# Fitting a minibinder to the helical surface of MobC

The surface that this binder covers on MobC, a plasmid mobilization relaxosome protein from Flavobacteriales, is long and mostly helical. Aromatic and aliphatic side chains run along it, interspersed with polar and charged ones. All structures and outcomes described here were computed, and none came from a binding experiment.

Target sequence: MERNVKESQIVFRIEKDRKQIWKKLCSERKISVTSLIVDSVEKRIFADERRKVLLFIEKQDNVFRKVETNINQLARIVNGQKFITQAQFSVFREQLKVVADLKKEQNEIFKQIYSLIADDR

Starting binder sequence: MKKLLKILIKFFKRNDRLFDKELKILKKISKISDFDDEDLDSLISFLEKQKEAFKENIKQFKKLIK

The 66-residue minibinder had two helices joined by a loop. Each mutant was made from the current lead, meaning the best design so far, and compared with it. All mutations were in the binder, and target residues are marked as MobC's.

## 1. Glu22Ala/Phe35Asp/Ile44Met

Glu22 lay in the first helix, Phe35 in the loop and Ile44 in the second helix. Their contacts were unknown because the starting design could not be placed reliably on MobC. The mutant ranked worse. Its placement was also uncertain, leaving no structural explanation.

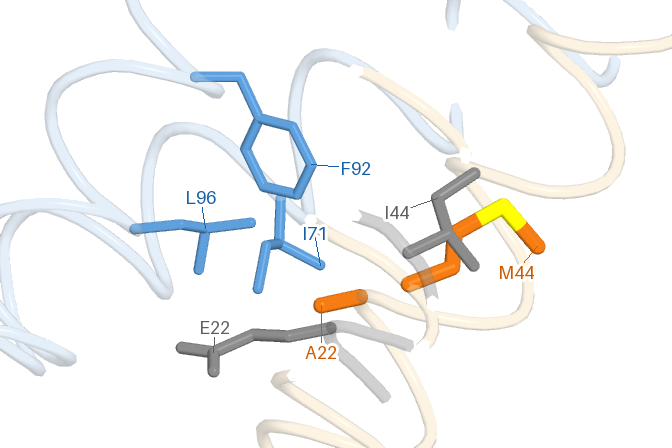
Glu22Ala and Ile44Met near MobC Ile71, Phe92 and Leu96, with the old binder laid onto the new pose, old side chains gray, new ones orange and target residues blue. Dashes in these pictures mark polar contacts in a single prediction; the discussion ignores those that don't recur across predictions.

## 2. Phe11His/Lys28Leu/Leu64Phe

Phe11 and Lys28 in the first helix and Leu64 in the second had no established partners. Replacing them left the ranking about the same. No dependable binding arrangement emerged, and the starting design stayed.

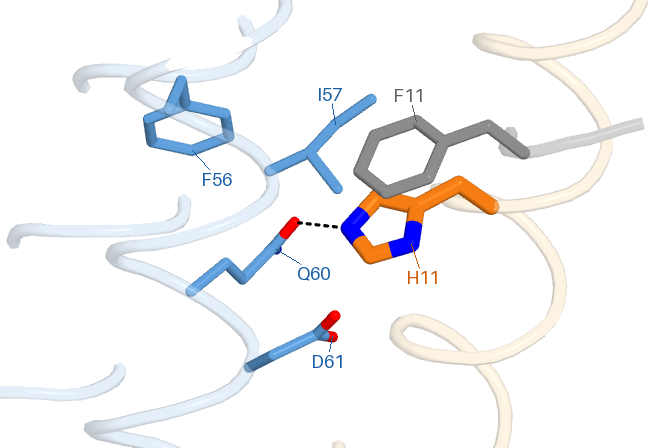
Phe11His beside MobC Phe56, Ile57, Gln60 and Asp61.

## 3. Arg14Asn/Lys21Phe

These mutations removed two positive charges, with unknown contacts, from the first helix. The pair was predicted to weaken binding. Without a trustworthy model of the complex, the cause remained open.

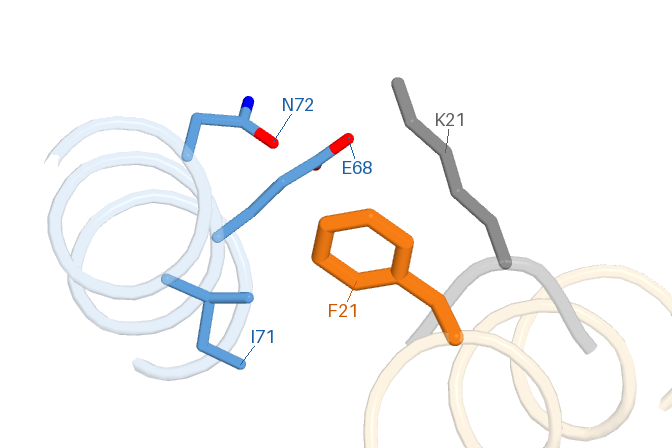
Lys21Phe with MobC Glu68, Ile71 and Asn72.

## 4. Phe11His/Ile29Lys/Phe35Leu

Phe11 and Ile29 in the first helix became more polar, while Phe35 in the loop lost its ring. None had defined contacts. This combination ranked worse than the start, and its position on MobC was too uncertain to show why.

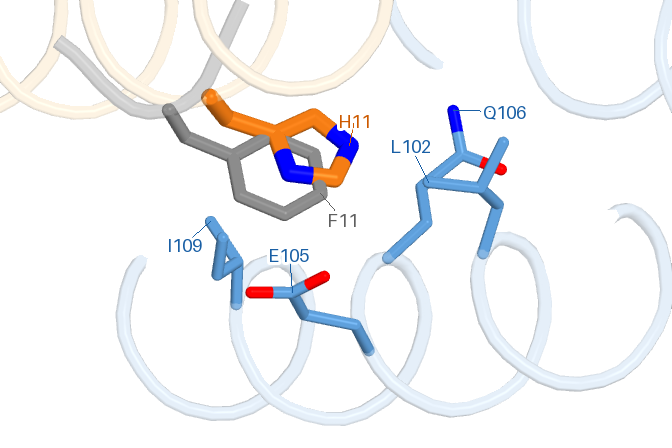
Phe11His near MobC Leu102, Glu105, Gln106 and Ile109, with the old binder laid onto the new pose.

## 5. Phe11His/Glu22Leu

Two first-helix residues, still without known partners, changed in opposite directions: Phe11 became polar and Glu22 hydrophobic. The mutant ranked better and became the current lead.

The binder now had a credible position. His11 rested against MobC Ile57 and hydrogen-bonded to MobC Gln60, while Leu22 met MobC Leu96 and Val99. Leucine plausibly suited this patch because burying a carboxylate is costly. Phe11His had not been enough in earlier combinations, but neither mutation was tested alone, so the gain belonged to the pair.

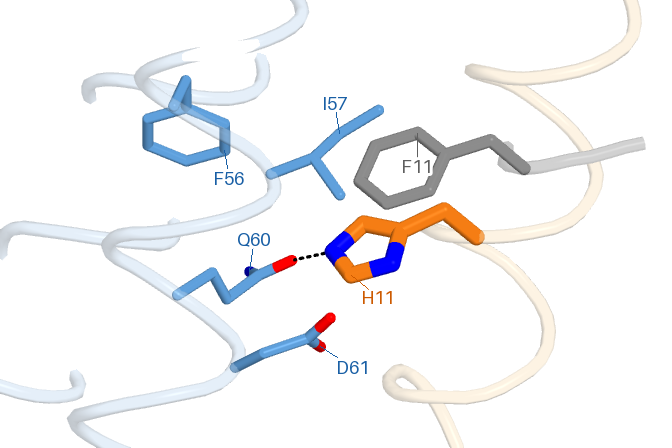
Phe11His among MobC Phe56, Ile57, Gln60 and Asp61.

## 6. Phe19Asn/Ala53Asn

Phe19 in the first helix lay against MobC Phe64, Val99 and Lys103, and Ala53 in the second grazed MobC Asn107. The mutations were predicted to be harmless but offered no gain, and were not kept.

Asn19 retained only MobC Lys103, and Asn53 stayed peripheral. Binder Asp16 lost its salt bridge to that lysine while binder Phe46 gained contact with it, so rearrangement may have offset some losses.

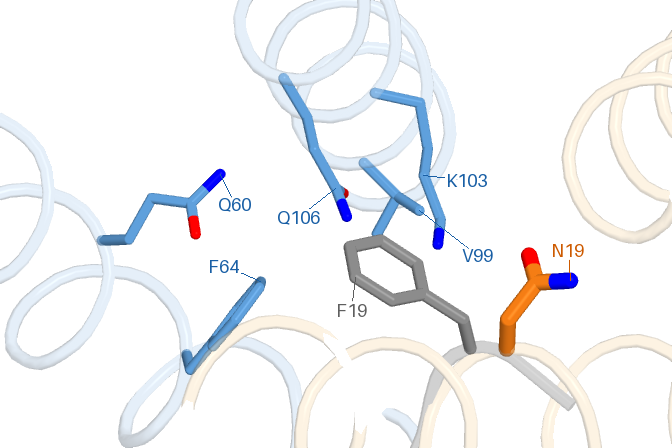
Phe19Asn with MobC Gln60, Phe64, Val99 and Lys103.

## 7. Phe61Ile/Leu64Asp

Near the end of the second helix, Phe61 touched MobC Phe110 and Tyr114, and Leu64 touched MobC Tyr114 and Ile117. The mutant ranked about level with the current lead, which stayed.

Ile61 kept both aromatic partners. Asp64 lost MobC Ile117 but hydrogen-bonded to MobC Tyr114, perhaps a roughly even trade.

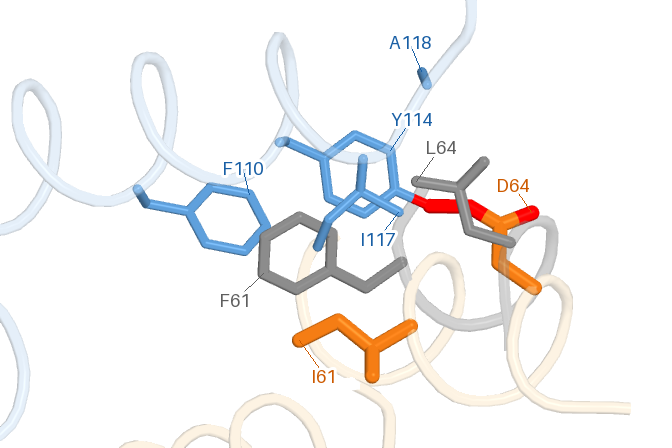
Phe61Ile and Leu64Asp beside MobC Phe110, Tyr114 and Ile117.

## 8. Phe35Trp

The loop residue Phe35 contacted MobC Ile84, Thr85, Gln86 and Phe89. Enlarging it to tryptophan made little difference to predicted binding, and phenylalanine was retained.

Trp35 covered much the same patch, exchanging packing against MobC Ile84 for a hydrogen bond to its backbone. The site apparently accommodated either aromatic side chain.

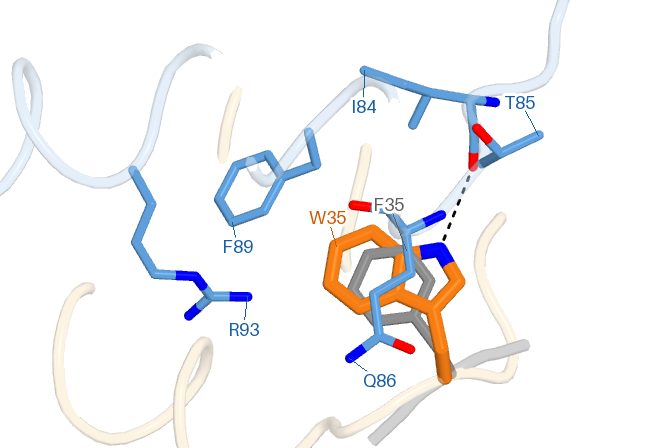
Phe35Trp against MobC Ile84, Thr85, Gln86 and Phe89.

## 9. Phe46Gln/Gln50Asp

In the second helix, Phe46 touched MobC Ala100 and Lys104. Gln50 lay along MobC Lys103 and Lys104 and hydrogen-bonded to MobC Asn107. Together the mutations were predicted to be harmful.

Gln46 only skimmed the surface, and Asp50 kept just the backbone hydrogen bond to MobC Asn107. Lost packing and the lost side-chain hydrogen bond could both have contributed.

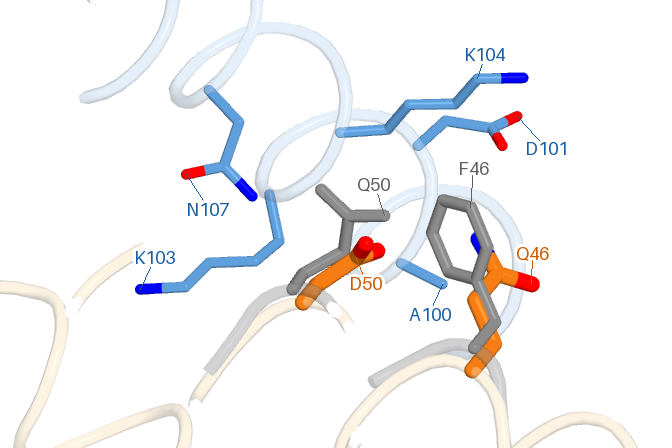
Phe46Gln and Gln50Asp facing MobC Ala100, Lys103, Lys104 and Asn107.

## 10. Phe19Tyr

This mutation added a hydroxyl to the ring that touched MobC Phe64, Val99 and Lys103. It was predicted to strengthen binding and joined the current lead.

Tyr19 preserved those contacts and added hydrogen bonds to MobC Gln60 and the backbone of MobC Val99 and Lys103. Since asparagine had been tolerated here in mutant 6, the ring did not seem essential. The benefit more likely came from holding a polar group within reach of these partners.

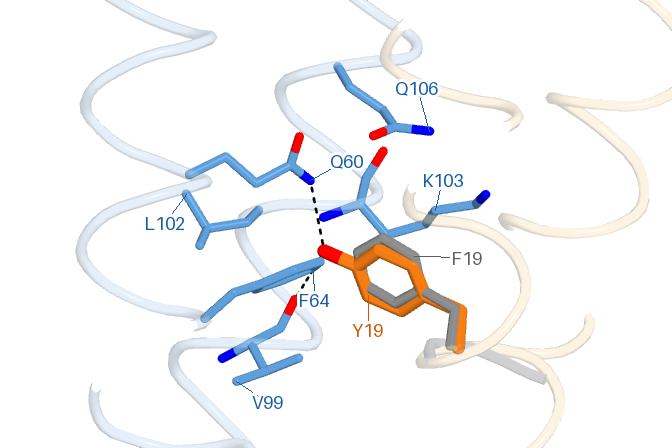
Phe19Tyr among MobC Gln60, Phe64, Val99 and Lys103.

## 11. Phe12Gly/Ile29Phe/Leu40Arg

In the first helix, Phe12 touched MobC Phe56 and Gln106, and Ile29 met MobC Leu74, Val78, Ile84 and Phe89. Leu40 in the second helix also touched MobC Phe89. The mutant ranked far worse.

Phe29 reached additional residues, but Gly12 made almost no contact and Arg40 had no stable partner. Losing hydrophobic side chains probably hurt, and glycine also tends to destabilize helices. Crowding by Phe29 could not be excluded.

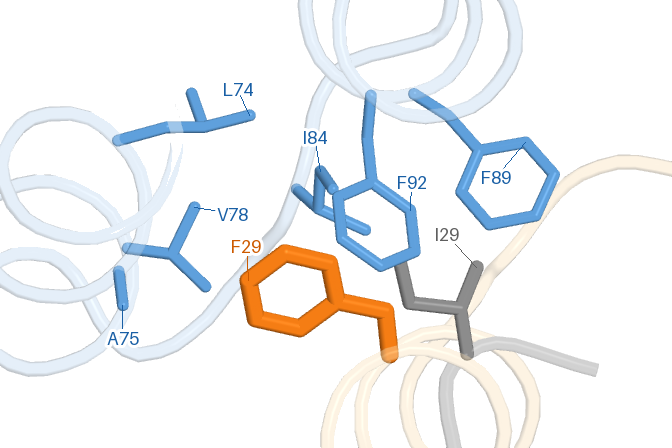
Ile29Phe with MobC Leu74, Val78, Ile84, Phe89 and Phe92.

## 12. Asp34Gln

Asp34 sat in the loop and made no persistent contact with MobC. Changing it to glutamine was predicted to weaken binding greatly.

Gln34 found no partner either, yet the distant binder residues Met1, Leu4 and Leu5 lost contacts. Local contacts did not explain the result. Aspartate often stabilizes turns and helix ends, so a role in shaping the loop was one possibility.

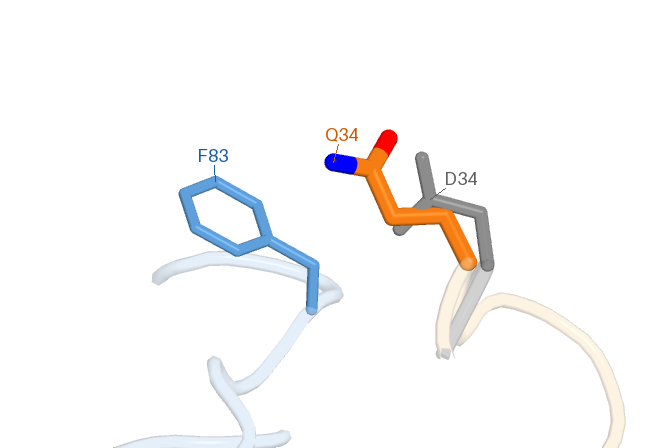
Asp34Gln shown with MobC Phe83.

## 13. Phe35Ile/Phe46Leu/Phe54Lys

Phe35 in the loop covered MobC Ile84, Thr85, Gln86 and Phe89. Along the second helix, Phe46 touched MobC Ala100, Asp101 and Lys104, and Phe54 touched MobC Lys103. Without these rings, the design ranked far worse.

Ile35 reached only MobC Phe89, Leu46 lost steady contact, and Lys54 brought a positive charge close to MobC Lys103. Reduced packing and charge repulsion were both plausible causes, though their shares could not be separated.

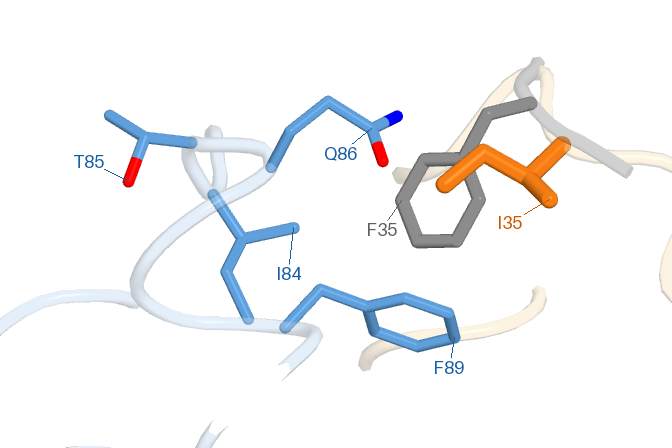
Phe35Ile beside MobC Ile84, Thr85, Gln86 and Phe89.

## 14. Leu18His

Leu18, midway along the first helix, leaned on MobC Phe64 and Ile71. Histidine here was predicted to be very harmful.

The binder could no longer be placed reliably, so there were no new contacts to interpret. A rigid, polar ring may have fitted poorly between these hydrophobic neighbors.

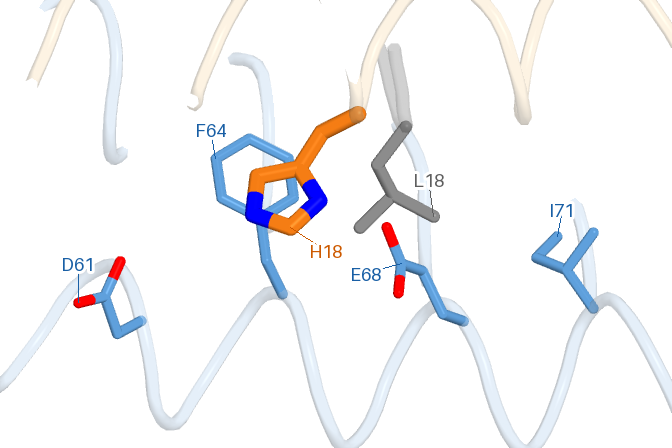
Leu18His near MobC Asp61, Phe64, Glu68 and Ile71.

## 15. Leu4Phe/Ile7Thr/Leu43His

Early in the first helix, Leu4 touched MobC Glu49, Arg50, Val53 and Ile113, while Ile7 brushed MobC Arg50, Val53 and Ile57. Leu43 in the second helix met MobC Leu96 and Lys97. The combination ranked better, and all three mutations were carried forward.

The binder shifted, with Phe4 nestled among MobC Phe46, Arg50, Val53, Leu54 and Ile113. Thr7 remained marginal, His43 kept MobC Leu96, and binder His11 gained a hydrogen bond to MobC Gln106. Fuller packing around Phe4 was a reasonable explanation, but no mutant isolated it.

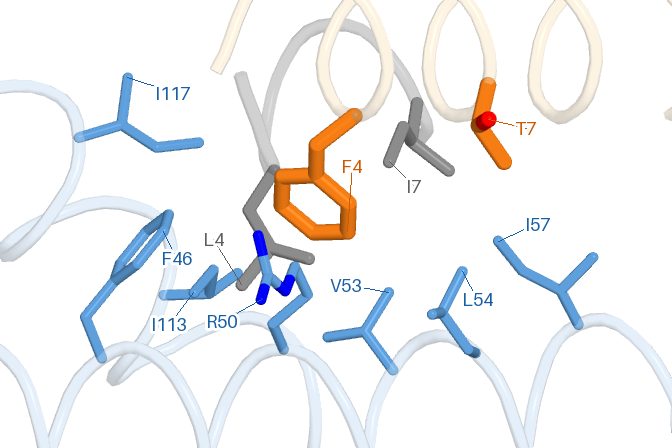
Leu4Phe and Ile7Thr with MobC Phe46, Arg50, Val53, Leu54, Ile57 and Ile113.

## 16. Asn15Ser/His43Asn/Phe54Tyr

Asn15 in the first helix hydrogen-bonded to MobC Gln60 and Gln106 and touched MobC Phe64. In the second helix, His43 met MobC Leu96 and Phe54 met MobC Lys103. Predicted binding weakened sharply.

Ser15 lost the bond to MobC Gln60, Asn43 kept its partner, and Tyr54 made only glancing contacts. Serine may have been too short to bridge the glutamines, although the other mutations could also have mattered.

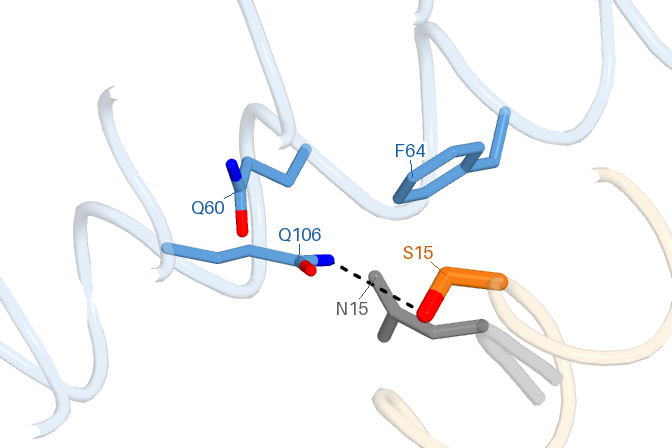
Asn15Ser with MobC Gln60, Phe64 and Gln106.

## 17. Leu18Asn

In the current lead, Leu18 contacted MobC Phe64, Val67 and Glu68. The asparagine mutant ranked about the same and was not adopted.

Asn18 kept only MobC Phe64, but binder Tyr19 and Leu22 gained contact with that ring, possibly compensating. Polarity alone thus seemed unlikely to explain the harm from Leu18His. Size or shape may have mattered more, though the two mutants came from different leads.

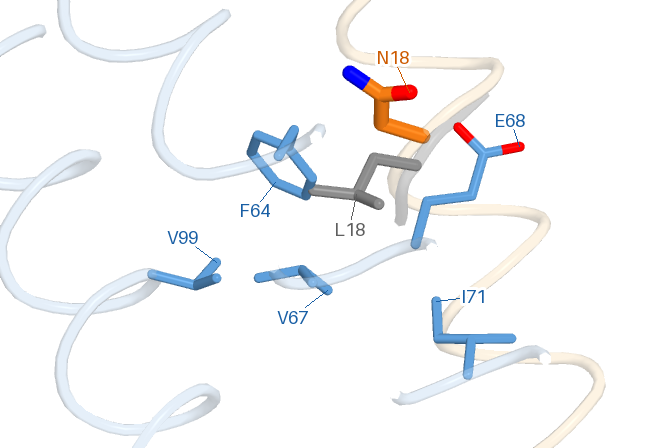
Leu18Asn beside MobC Phe64, Val67, Glu68 and Ile71.

## 18. Leu22Glu/Phe35Ile

Leu22 in the first helix sat among MobC Ile71, Phe92, Leu96 and Val99. Phe35 in the loop touched MobC Ile84, Gln86 and Phe89. This pair ranked far worse than the current lead.

Glu22 retained MobC Ile71 and Leu96, probably at the cost of placing a charge in nonpolar surroundings. Ile35 again reached only MobC Phe89. Either mutation, or both, could have driven the decline.

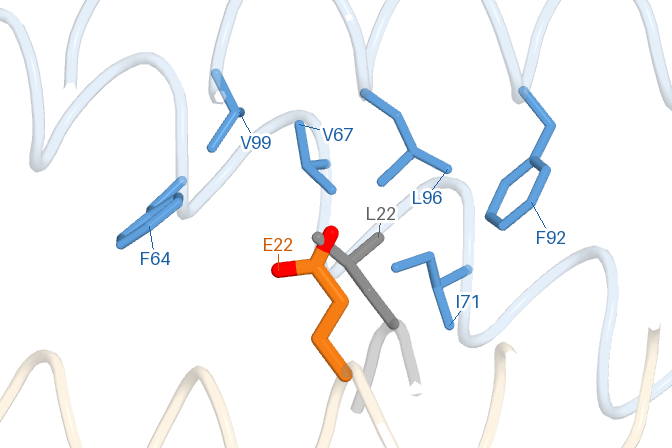
Leu22Glu among MobC Ile71, Phe92, Leu96 and Val99.

## 19. Asn57Gln

Asn57 in the second helix hydrogen-bonded to MobC Tyr114. Lengthening it to glutamine was predicted to be harmless, with no gain to displace the current lead.

Gln57 lay against the tyrosine without the hydrogen bond, suggesting that this bond was replaceable.

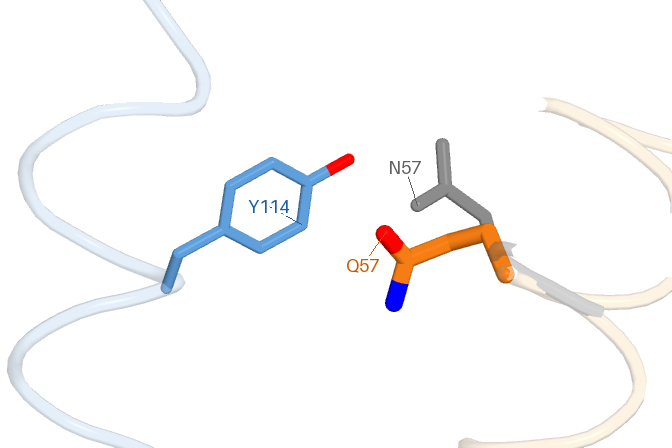
Asn57Gln next to MobC Tyr114.

## The best design

Mutant 15 was the best overall, carrying Leu4Phe/Ile7Thr/Phe11His/Phe19Tyr/Glu22Leu/Leu43His. It ranked far better than the start and had a confidently predicted interface.

Final binder sequence: MKKFLKTLIKHFKRNDRLYDKLLKILKKISKISDFDDEDLDSHISFLEKQKEAFKENIKQFKKLIK

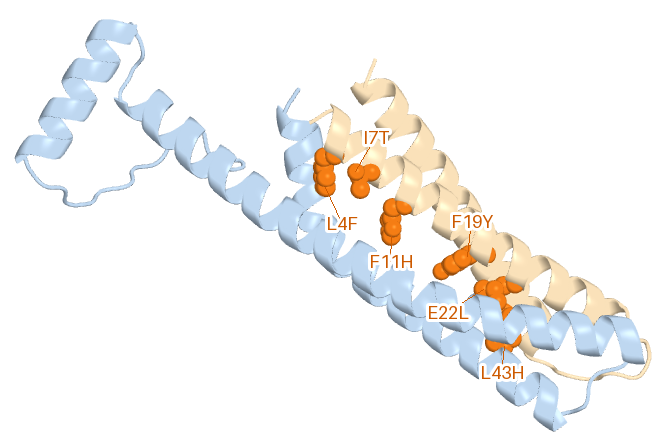
The whole final complex, with MobC pale blue, the binder pale orange and side chains that differ from the start as orange spheres.

## What MobC wants from a binder

The predictions favored a first helix with hydrophobic anchors around a polar center. Binder Phe4 occupied the patch around MobC Val53 and Ile113, binder Phe12 met MobC Phe110, and binder Leu22 filled the cluster of MobC Ile71, Phe92, Leu96 and Val99. Among these anchors, binder His11 and Asn15 supplied hydrogen bonds to MobC Gln60 and Gln106. Tyrosine at binder position 19 was the only improvement isolated by a single mutation, although its hydrogen bonds were absent from the final model, where it touched MobC Val99.

In the binder's loop, the predictions favored aspartate at position 34 and an aromatic residue at 35. Along the second helix, they supported keeping Phe46, Gln50 and Phe54 against the stretch around MobC Lys103, and Leu40 against MobC Phe89, though this evidence came from combined mutations. Binder positions 57, 61 and 64 tolerated the replacements tried.

The clearest changes to avoid, by prediction, were Leu18His and Asp34Gln. Less certainly, the models argued against charges at binder positions 22 and 40, a lysine facing MobC Lys103, and smaller side chains at binder positions 12, 15 and 35.